User: The target is a phage tail protein from Gammaproteobacteria, possibly just one domain of it.

Target sequence: MPYTLTLDSVDLAGDPDLGGEQLQWTDEHEWDPVEQSQDRSLGGALIVQEGVKLFGRPVTLASNDGAWFTKATIDALQALRDQPGIVMLLTLPTGQQHHVTWNRVAGAPVEAVPLYRQAVYQPDDLFLLTLRLITVAPPPAP

Starting binder sequence: SWERLYAIAGERLSIEEIEREIDEAVREDAGPRFHSLLGEFMRRLNAAGNYSDDELNRLLKHAIEFRRELRAQ

Computed backbone of the complex, before any changes:
Amino acid sequence: MPYTLTLDSVDLAGDPDLGGEQLQWTDEHEWDPVEQSQDRSLGGALIVQEGVKLFGRPVTLASNDGAWFTKATIDALQALRDQPGIVMLLTLPTGQQHHVTWNRVAGAPVEAVPLYRQAVYQPDDLFLLTLRLITVAPPPAP
Amino acid sequence: SWERLYAIAGERLSIEEIEREIDEAVREDAGPRFHSLLGEFMRRLNAAGNYSDDELNRLLKHAIEFRRELRAQ
């Protein structure tokens, strides 16, 4: 059964021979949906205030030895990166969907490292990939 | 086998010999672990320093193509 991994129009798992669906959500288990503040009163009481974080969950997807991407795919991702304010739909292999934008403060949004250095890369040359995304509200309905 | 493939990563074999060993490893396990297994082997080959980047790229593409052929059957 093929797994799905898409970012907007870019199919990251489209070539079953490259293992793109094996991109790892490296910060999946680091998210706390509740913001908390703690203060001490002058009488020594602990004051705790909480609120729900509506969006802003980091989604950092990284190759971990098992996911390779063609130069052609890297170029397509860079085209998305170059659009300020873009909101994209991320579909994970689990079927989960998230509206995301590039997490530009966390580092390079599309980080690509070639497996082997070449003077000129061909469209089918392979790269390791890190994508830095963050969840946002769905775009307004048309 | 993948174990044999890792054992030969430091040796000075011809590209054709390595391609045959890759084929044997892929026949043993062409499943989801292929990419990590091959990636580790290619890192060991690169670290040994016996092959050019062009040769390493050839070996990588050979392995991917052979696996594709096996899975198409």

Model: All structures and binding outcomes here are computed predictions, and none comes from an experiment.

User: What does H to R at position 35 of the binder do?

Model: It is predicted to improve binding greatly, and becomes the incumbent. On helix 3, histidine hydrogen-bonds to the target's Q22 and the backbone of D17 and G19. Arginine instead bonds to the backbone of P16 and G66 and forms a salt bridge with E21, while the binder's R67 and R71 pick up the target's D17. A long, positive side chain probably suits these acidic loops.

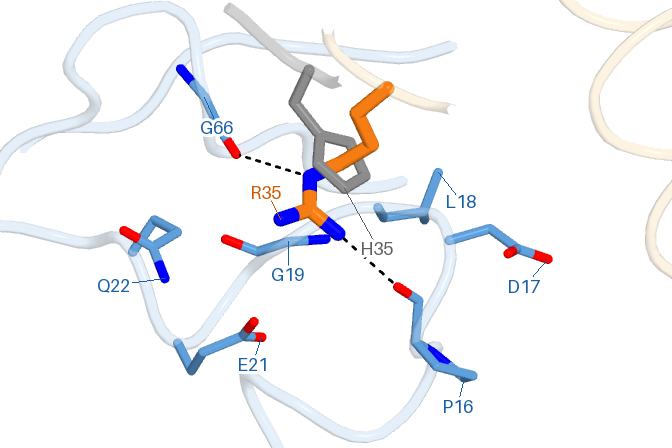
H to R at position 35 near the target's D17, E21 and G66, with the old side chain gray, the new one orange and target residues blue. Only one of the repeated predictions is pictured each time, with dashes for its possible hydrogen bonds; a bond that most other predictions lack is treated as absent in the text.

User: With R35 in place, what about R to K at position 68?

Model: Predicted binding is essentially unchanged, so the incumbent stays. On helix 4, lysine keeps arginine's salt bridge to the target's D15 and adds one to D17. Either positive residue seems to serve.

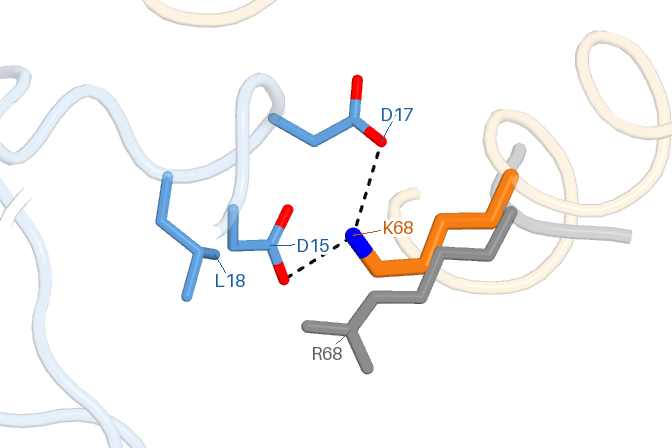
R to K at position 68, beside the target's D15 and D17.

User: And N to S at position 57?

Model: This is predicted to impair binding severely. Asparagine, on helix 4, lies against the target's Y116 and Q118 and hydrogen-bonds to D125. Serine bonds to both Q118 and D125 but no longer packs against Q118, and the binder's D54 loses its bond to that residue. The shorter side chain may fill the site less well.

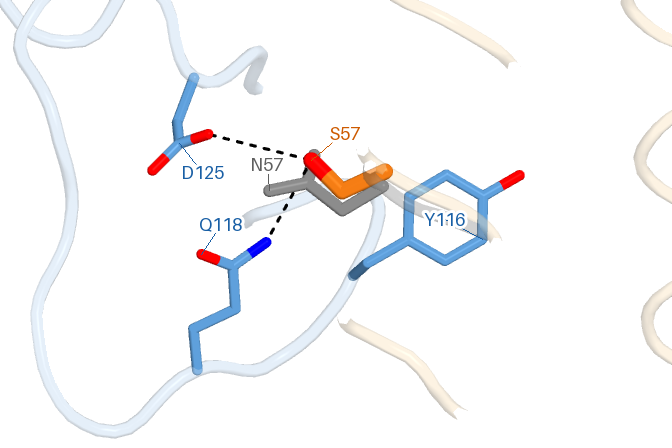
N to S at position 57, with the target's Y116, Q118 and D125.

User: How does L to Y at position 60 fare?

Model: It is predicted to impair binding sharply. Leucine reaches from helix 4 into a hydrophobic patch formed by the target's W68, Y116 and L126. With tyrosine, the binder has no reliably predicted placement, perhaps because the ring is too bulky.

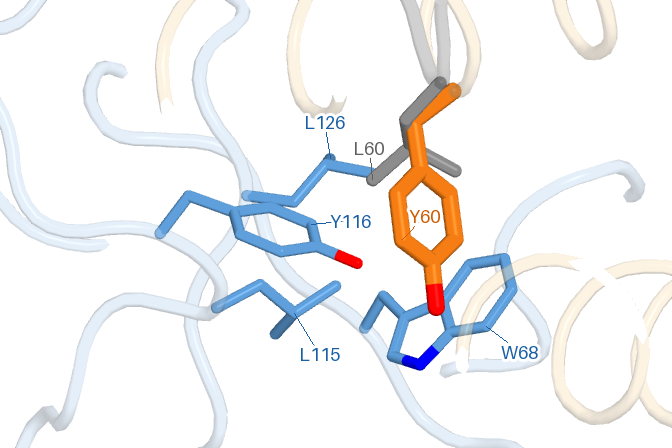
L to Y at position 60, among the target's W68, Y116 and L126.

User: What happens with R to Y at position 67?

Model: The substitution is predicted to impair binding. Tyrosine still touches the target's D17 from helix 4, but cannot form arginine's salt bridge, and the binder's I64 loses contact with the target's L18. The binder's R68 pairs with D17 instead, apparently without making up the loss.

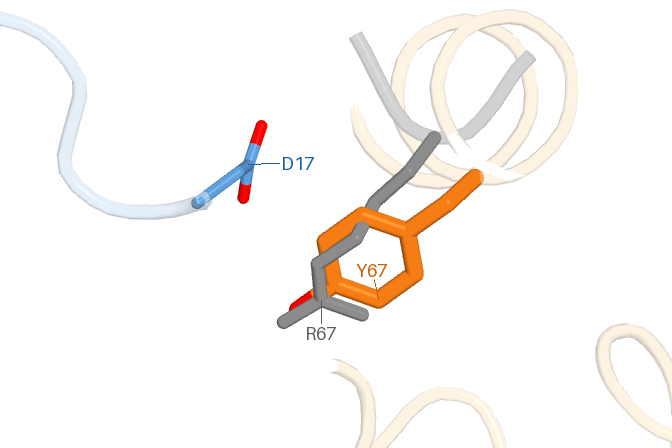
R to Y at position 67, next to the target's D17.

User: What about R to W at position 35?

Model: Tryptophan is predicted to impair binding heavily. Arginine's backbone hydrogen bonds and its salt bridge to the target's E21 disappear, leaving only contact with G19. A rigid, uncharged ring seems a poor match for these loops.

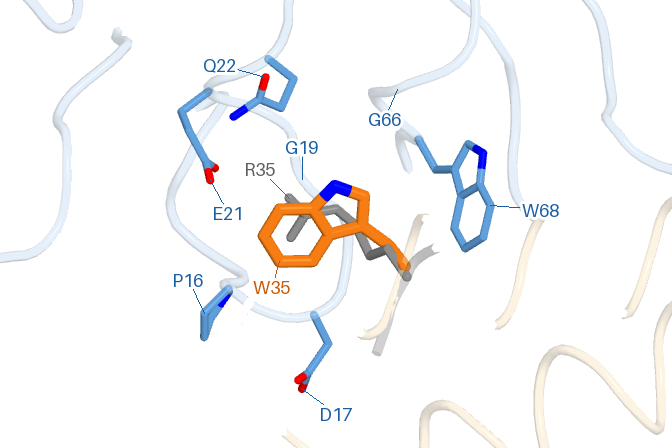
R to W at position 35, near the target's G19, E21 and G66.

User: And R to N at position 71?

Model: That is predicted to impair binding substantially. Near the end of helix 4, arginine rests on the target's P16 and pairs with D17. Asparagine, shorter and neutral, makes no lasting contact, so reach and charge probably matter here.

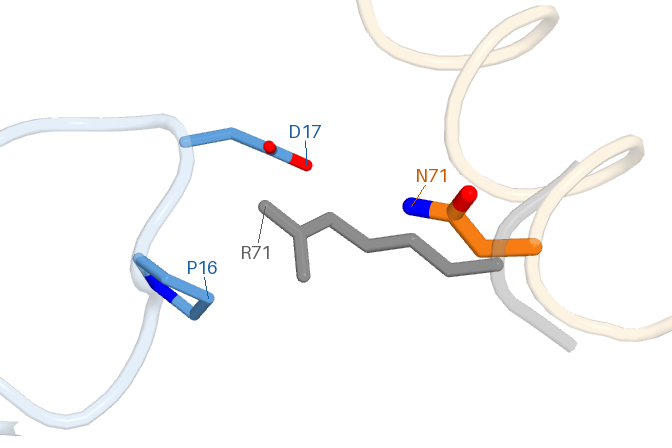
R to N at position 71, with the target's P16 and D17.

User: What does L to V at position 60 do?

Model: It is predicted to improve binding, and the design with R35 and V60 becomes the incumbent. Valine touches the same target residues as leucine, W68, Y116 and L126, so the contacts alone do not explain the gain. A smaller hydrophobic group may let the helix sit more comfortably.

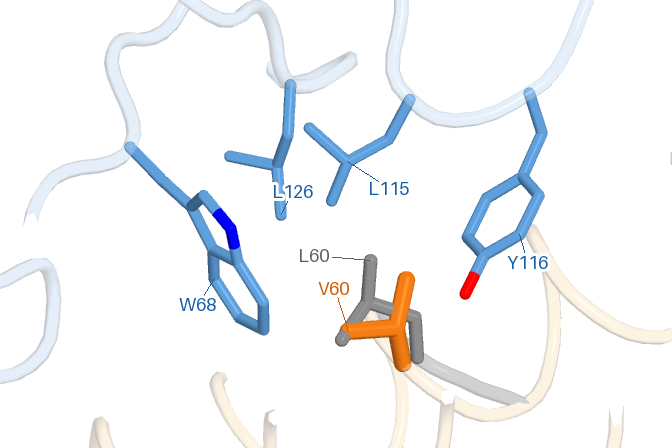
L to V at position 60, against the target's W68, Y116 and L126.

User: On that design, how about R to K at position 35?

Model: Predicted binding holds about level, and R35 stays. In this incumbent, arginine lies against the target's L18 and W68 and hydrogen-bonds to the backbone of D65. Lysine preserves all of this and also touches D17, G66 and A67, consistent with a preference for a flexible, positive side chain.

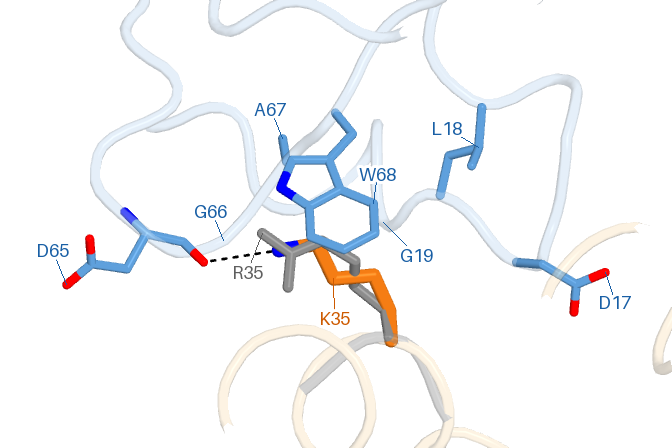
R to K at position 35, near the target's L18, D65 and W68.

User: What does R to Y at position 67 do alongside V60?

Model: Here it is predicted to impair binding markedly. As before, the salt bridge to the target's D17 goes, as does the contact between the binder's I64 and the target's L18. The repeat suggests that touching D17 cannot replace pairing with its charge.

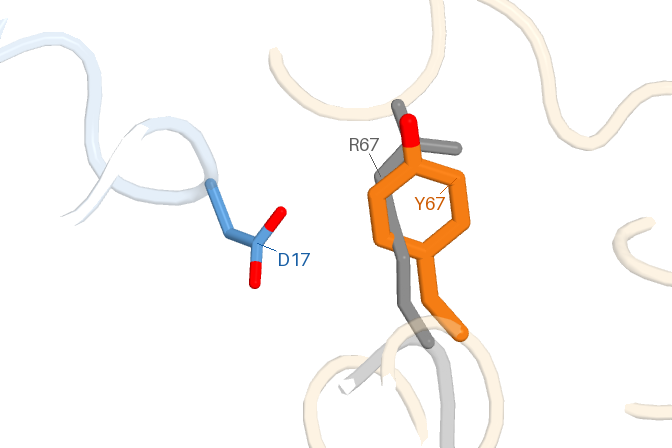
R to Y at position 67, shown with the target's D17.

User: And D to E at position 54?

Model: It is predicted to leave binding much as it is, so D54 remains. Aspartate, early in helix 4, hydrogen-bonds to the target's Q118, whereas the longer glutamate only grazes it. That bond appears dispensable on its own.

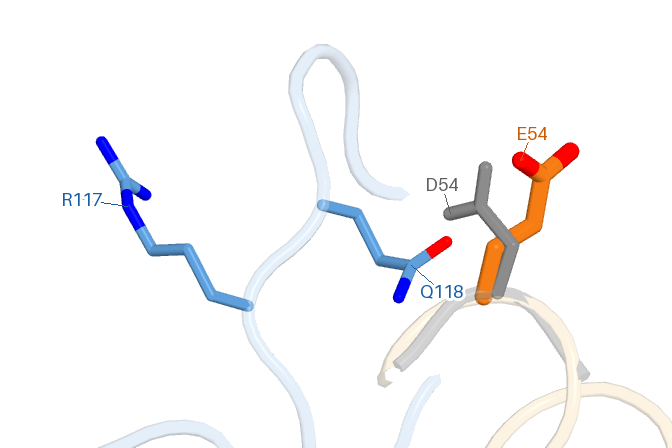
D to E at position 54, beside the target's R117 and Q118.

User: How does F to Y at position 34 turn out?

Model: The added hydroxyl is predicted to impair binding. Phenylalanine, on helix 3, leans on the target's D17, while tyrosine keeps no consistent contact with the target. The larger, more polar ring may not settle in the same place.

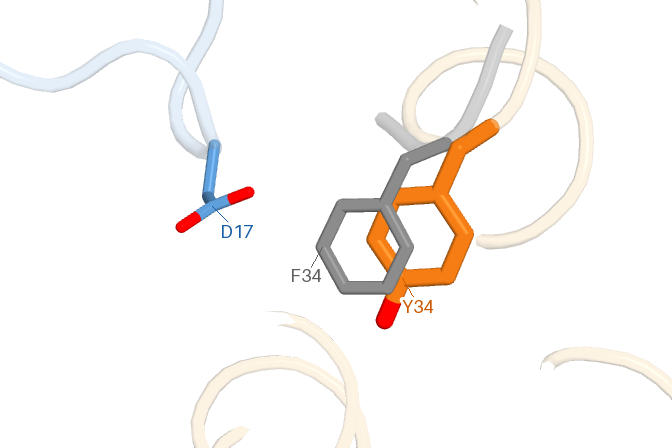
F to Y at position 34, near the target's D17.

User: What about N to T at position 57?

Model: Threonine is predicted to impair binding strongly. It still lies against the target's Y116 and Q118 but loses asparagine's hydrogen bonds to Q118 and D125. The binder shifts, and its M42 leaves the target's Y116. Taken with serine, this suggests that asparagine's length and amide let it pack and bond at once.

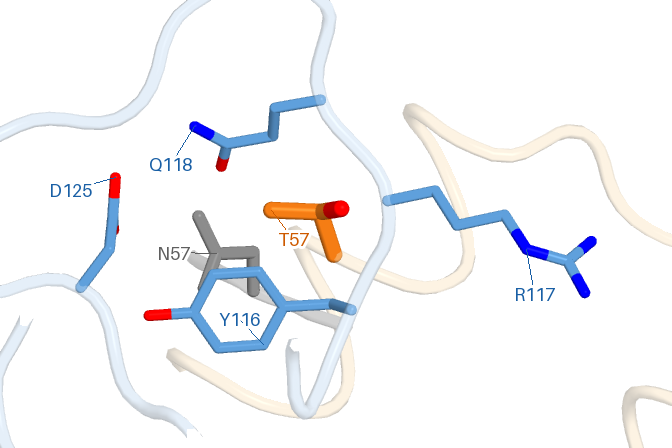
N to T at position 57, among the target's Y116, Q118 and D125.

User: And L to M at position 56?

Model: No appreciable change in binding is predicted, and the incumbent keeps L56. Both side chains pack from helix 4 against the target's Y116, which seems to accept either hydrophobic partner.

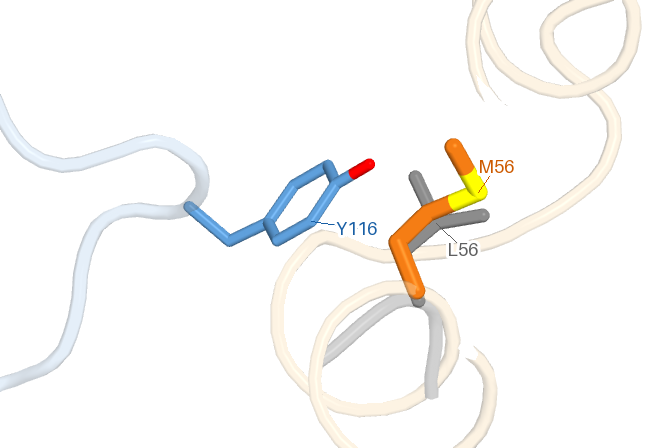
L to M at position 56, against the target's Y116.

User: What follows from K to Y at position 61?

Model: It is predicted to impair binding considerably. Lysine, on helix 4, forms salt bridges with the target's D124 and D125. Tyrosine trades them for a hydrogen bond to the D124 backbone and contact with L126, and the binder moves. The acidic pair probably needs a positive partner.

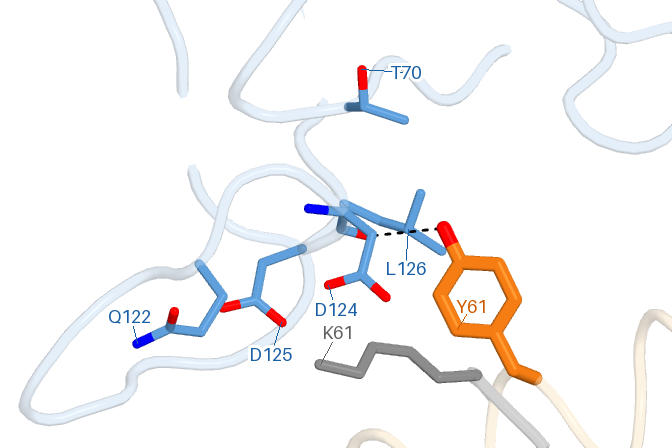
K to Y at position 61, with the target's D124, D125 and L126.

User: How about V to E at position 60?

Model: Glutamate is predicted to impair binding severely. It touches the target's L115 and Y116 but gives up valine's contacts with W68 and L126, and the binder's M42 loses Y116. Putting a charge into this hydrophobic patch is likely costly.

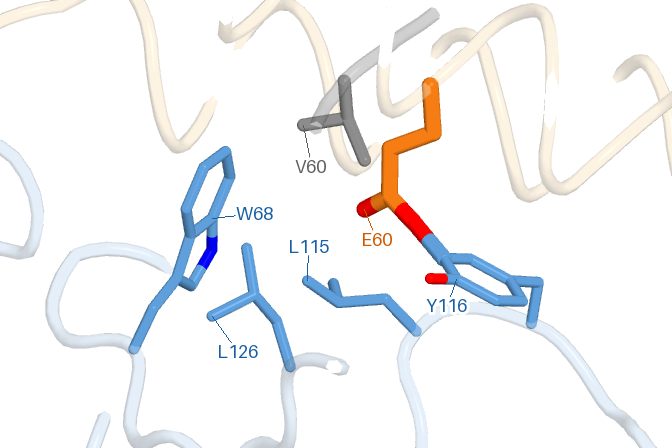
V to E at position 60, near the target's W68, L115, Y116 and L126.

User: What does G to A at position 39 do?

Model: The extra methyl group is predicted to impair binding greatly. Glycine, on helix 3, just brushes the target's W68, and alanine brushes D65 as well. Meanwhile the binder's R35 switches its backbone bond from the target's D65 to G66, and the binder's F34 and R67 stop packing against D17. There may be too little room here for a side chain.

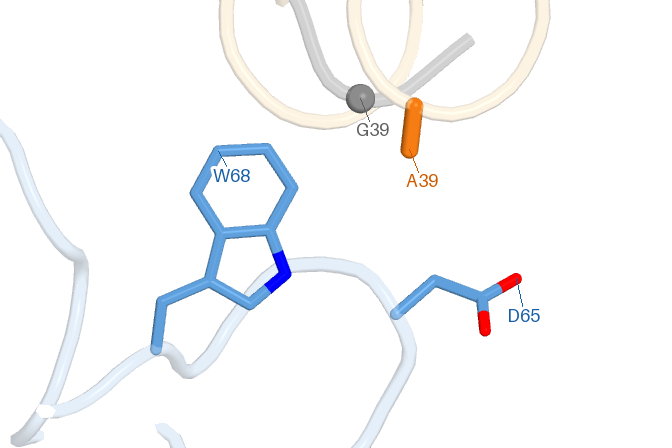
G to A at position 39, beside the target's D65 and W68.

User: And R to F at position 35?

Model: This is predicted to impair binding sharply. Phenylalanine touches the target's D17, L18, G19, Q22 and W68 but loses the hydrogen bond to the D65 backbone, and the binder's V60 comes away from W68. As with tryptophan, ring contacts seem unable to replace a flexible, charged hydrogen-bond donor.

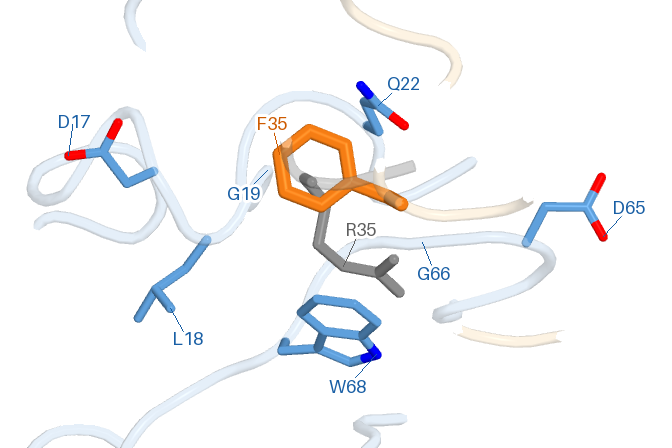
R to F at position 35, among the target's L18, D65 and W68.

User: Which design comes out best?

Model: The incumbent from round 8, carrying H to R at position 35 and L to V at position 60. It is predicted to bind far better than the start, with a confidently modelled interface.

Its sequence: SWERLYAIAGERLSIEEIEREIDEAVREDAGPRFRSLLGEFMRRLNAAGNYSDDELNRLVKHAIEFRRELRAQ

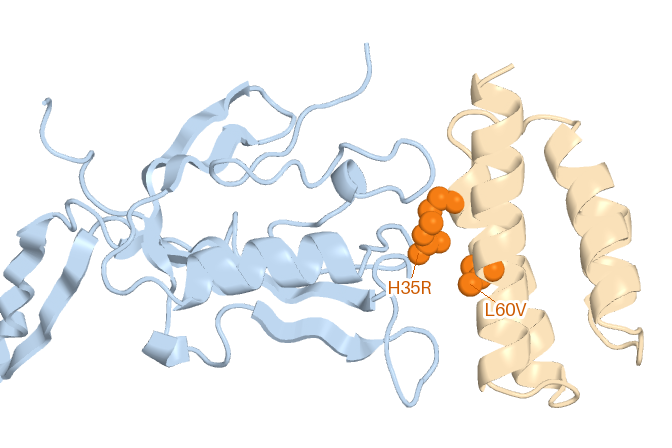
The whole final complex, with the target pale blue, the binder pale orange and the side chains that differ from the start as orange spheres.

User: What does this target want from a binder?

Model: The predictions favor a hydrophobic center flanked by positive charge, presented by helices 3 and 4 to the target's loops. The binder's L38, M42, L56, V60 and I64 cover the target's W68, Y116 and their neighbors, though only 56 and 60 of these are varied here. Position 60 does best with compact valine, while 56 takes leucine or methionine.

Around that center, they favor arginine or lysine at binder position 35, lysine at 61 for the target's D124 and D125, arginines at 67 and 71 for D17, and either positive residue at 68 for D15. They also favor keeping the binder's N57, G39 and F34, while 54 accepts either acidic residue.

The substitutions to avoid, by these predictions, are aromatic rings at 35, 61 or 67, a large ring or negative charge at 60, shorter polar residues at 57 or 71, tyrosine at 34, and even alanine at 39.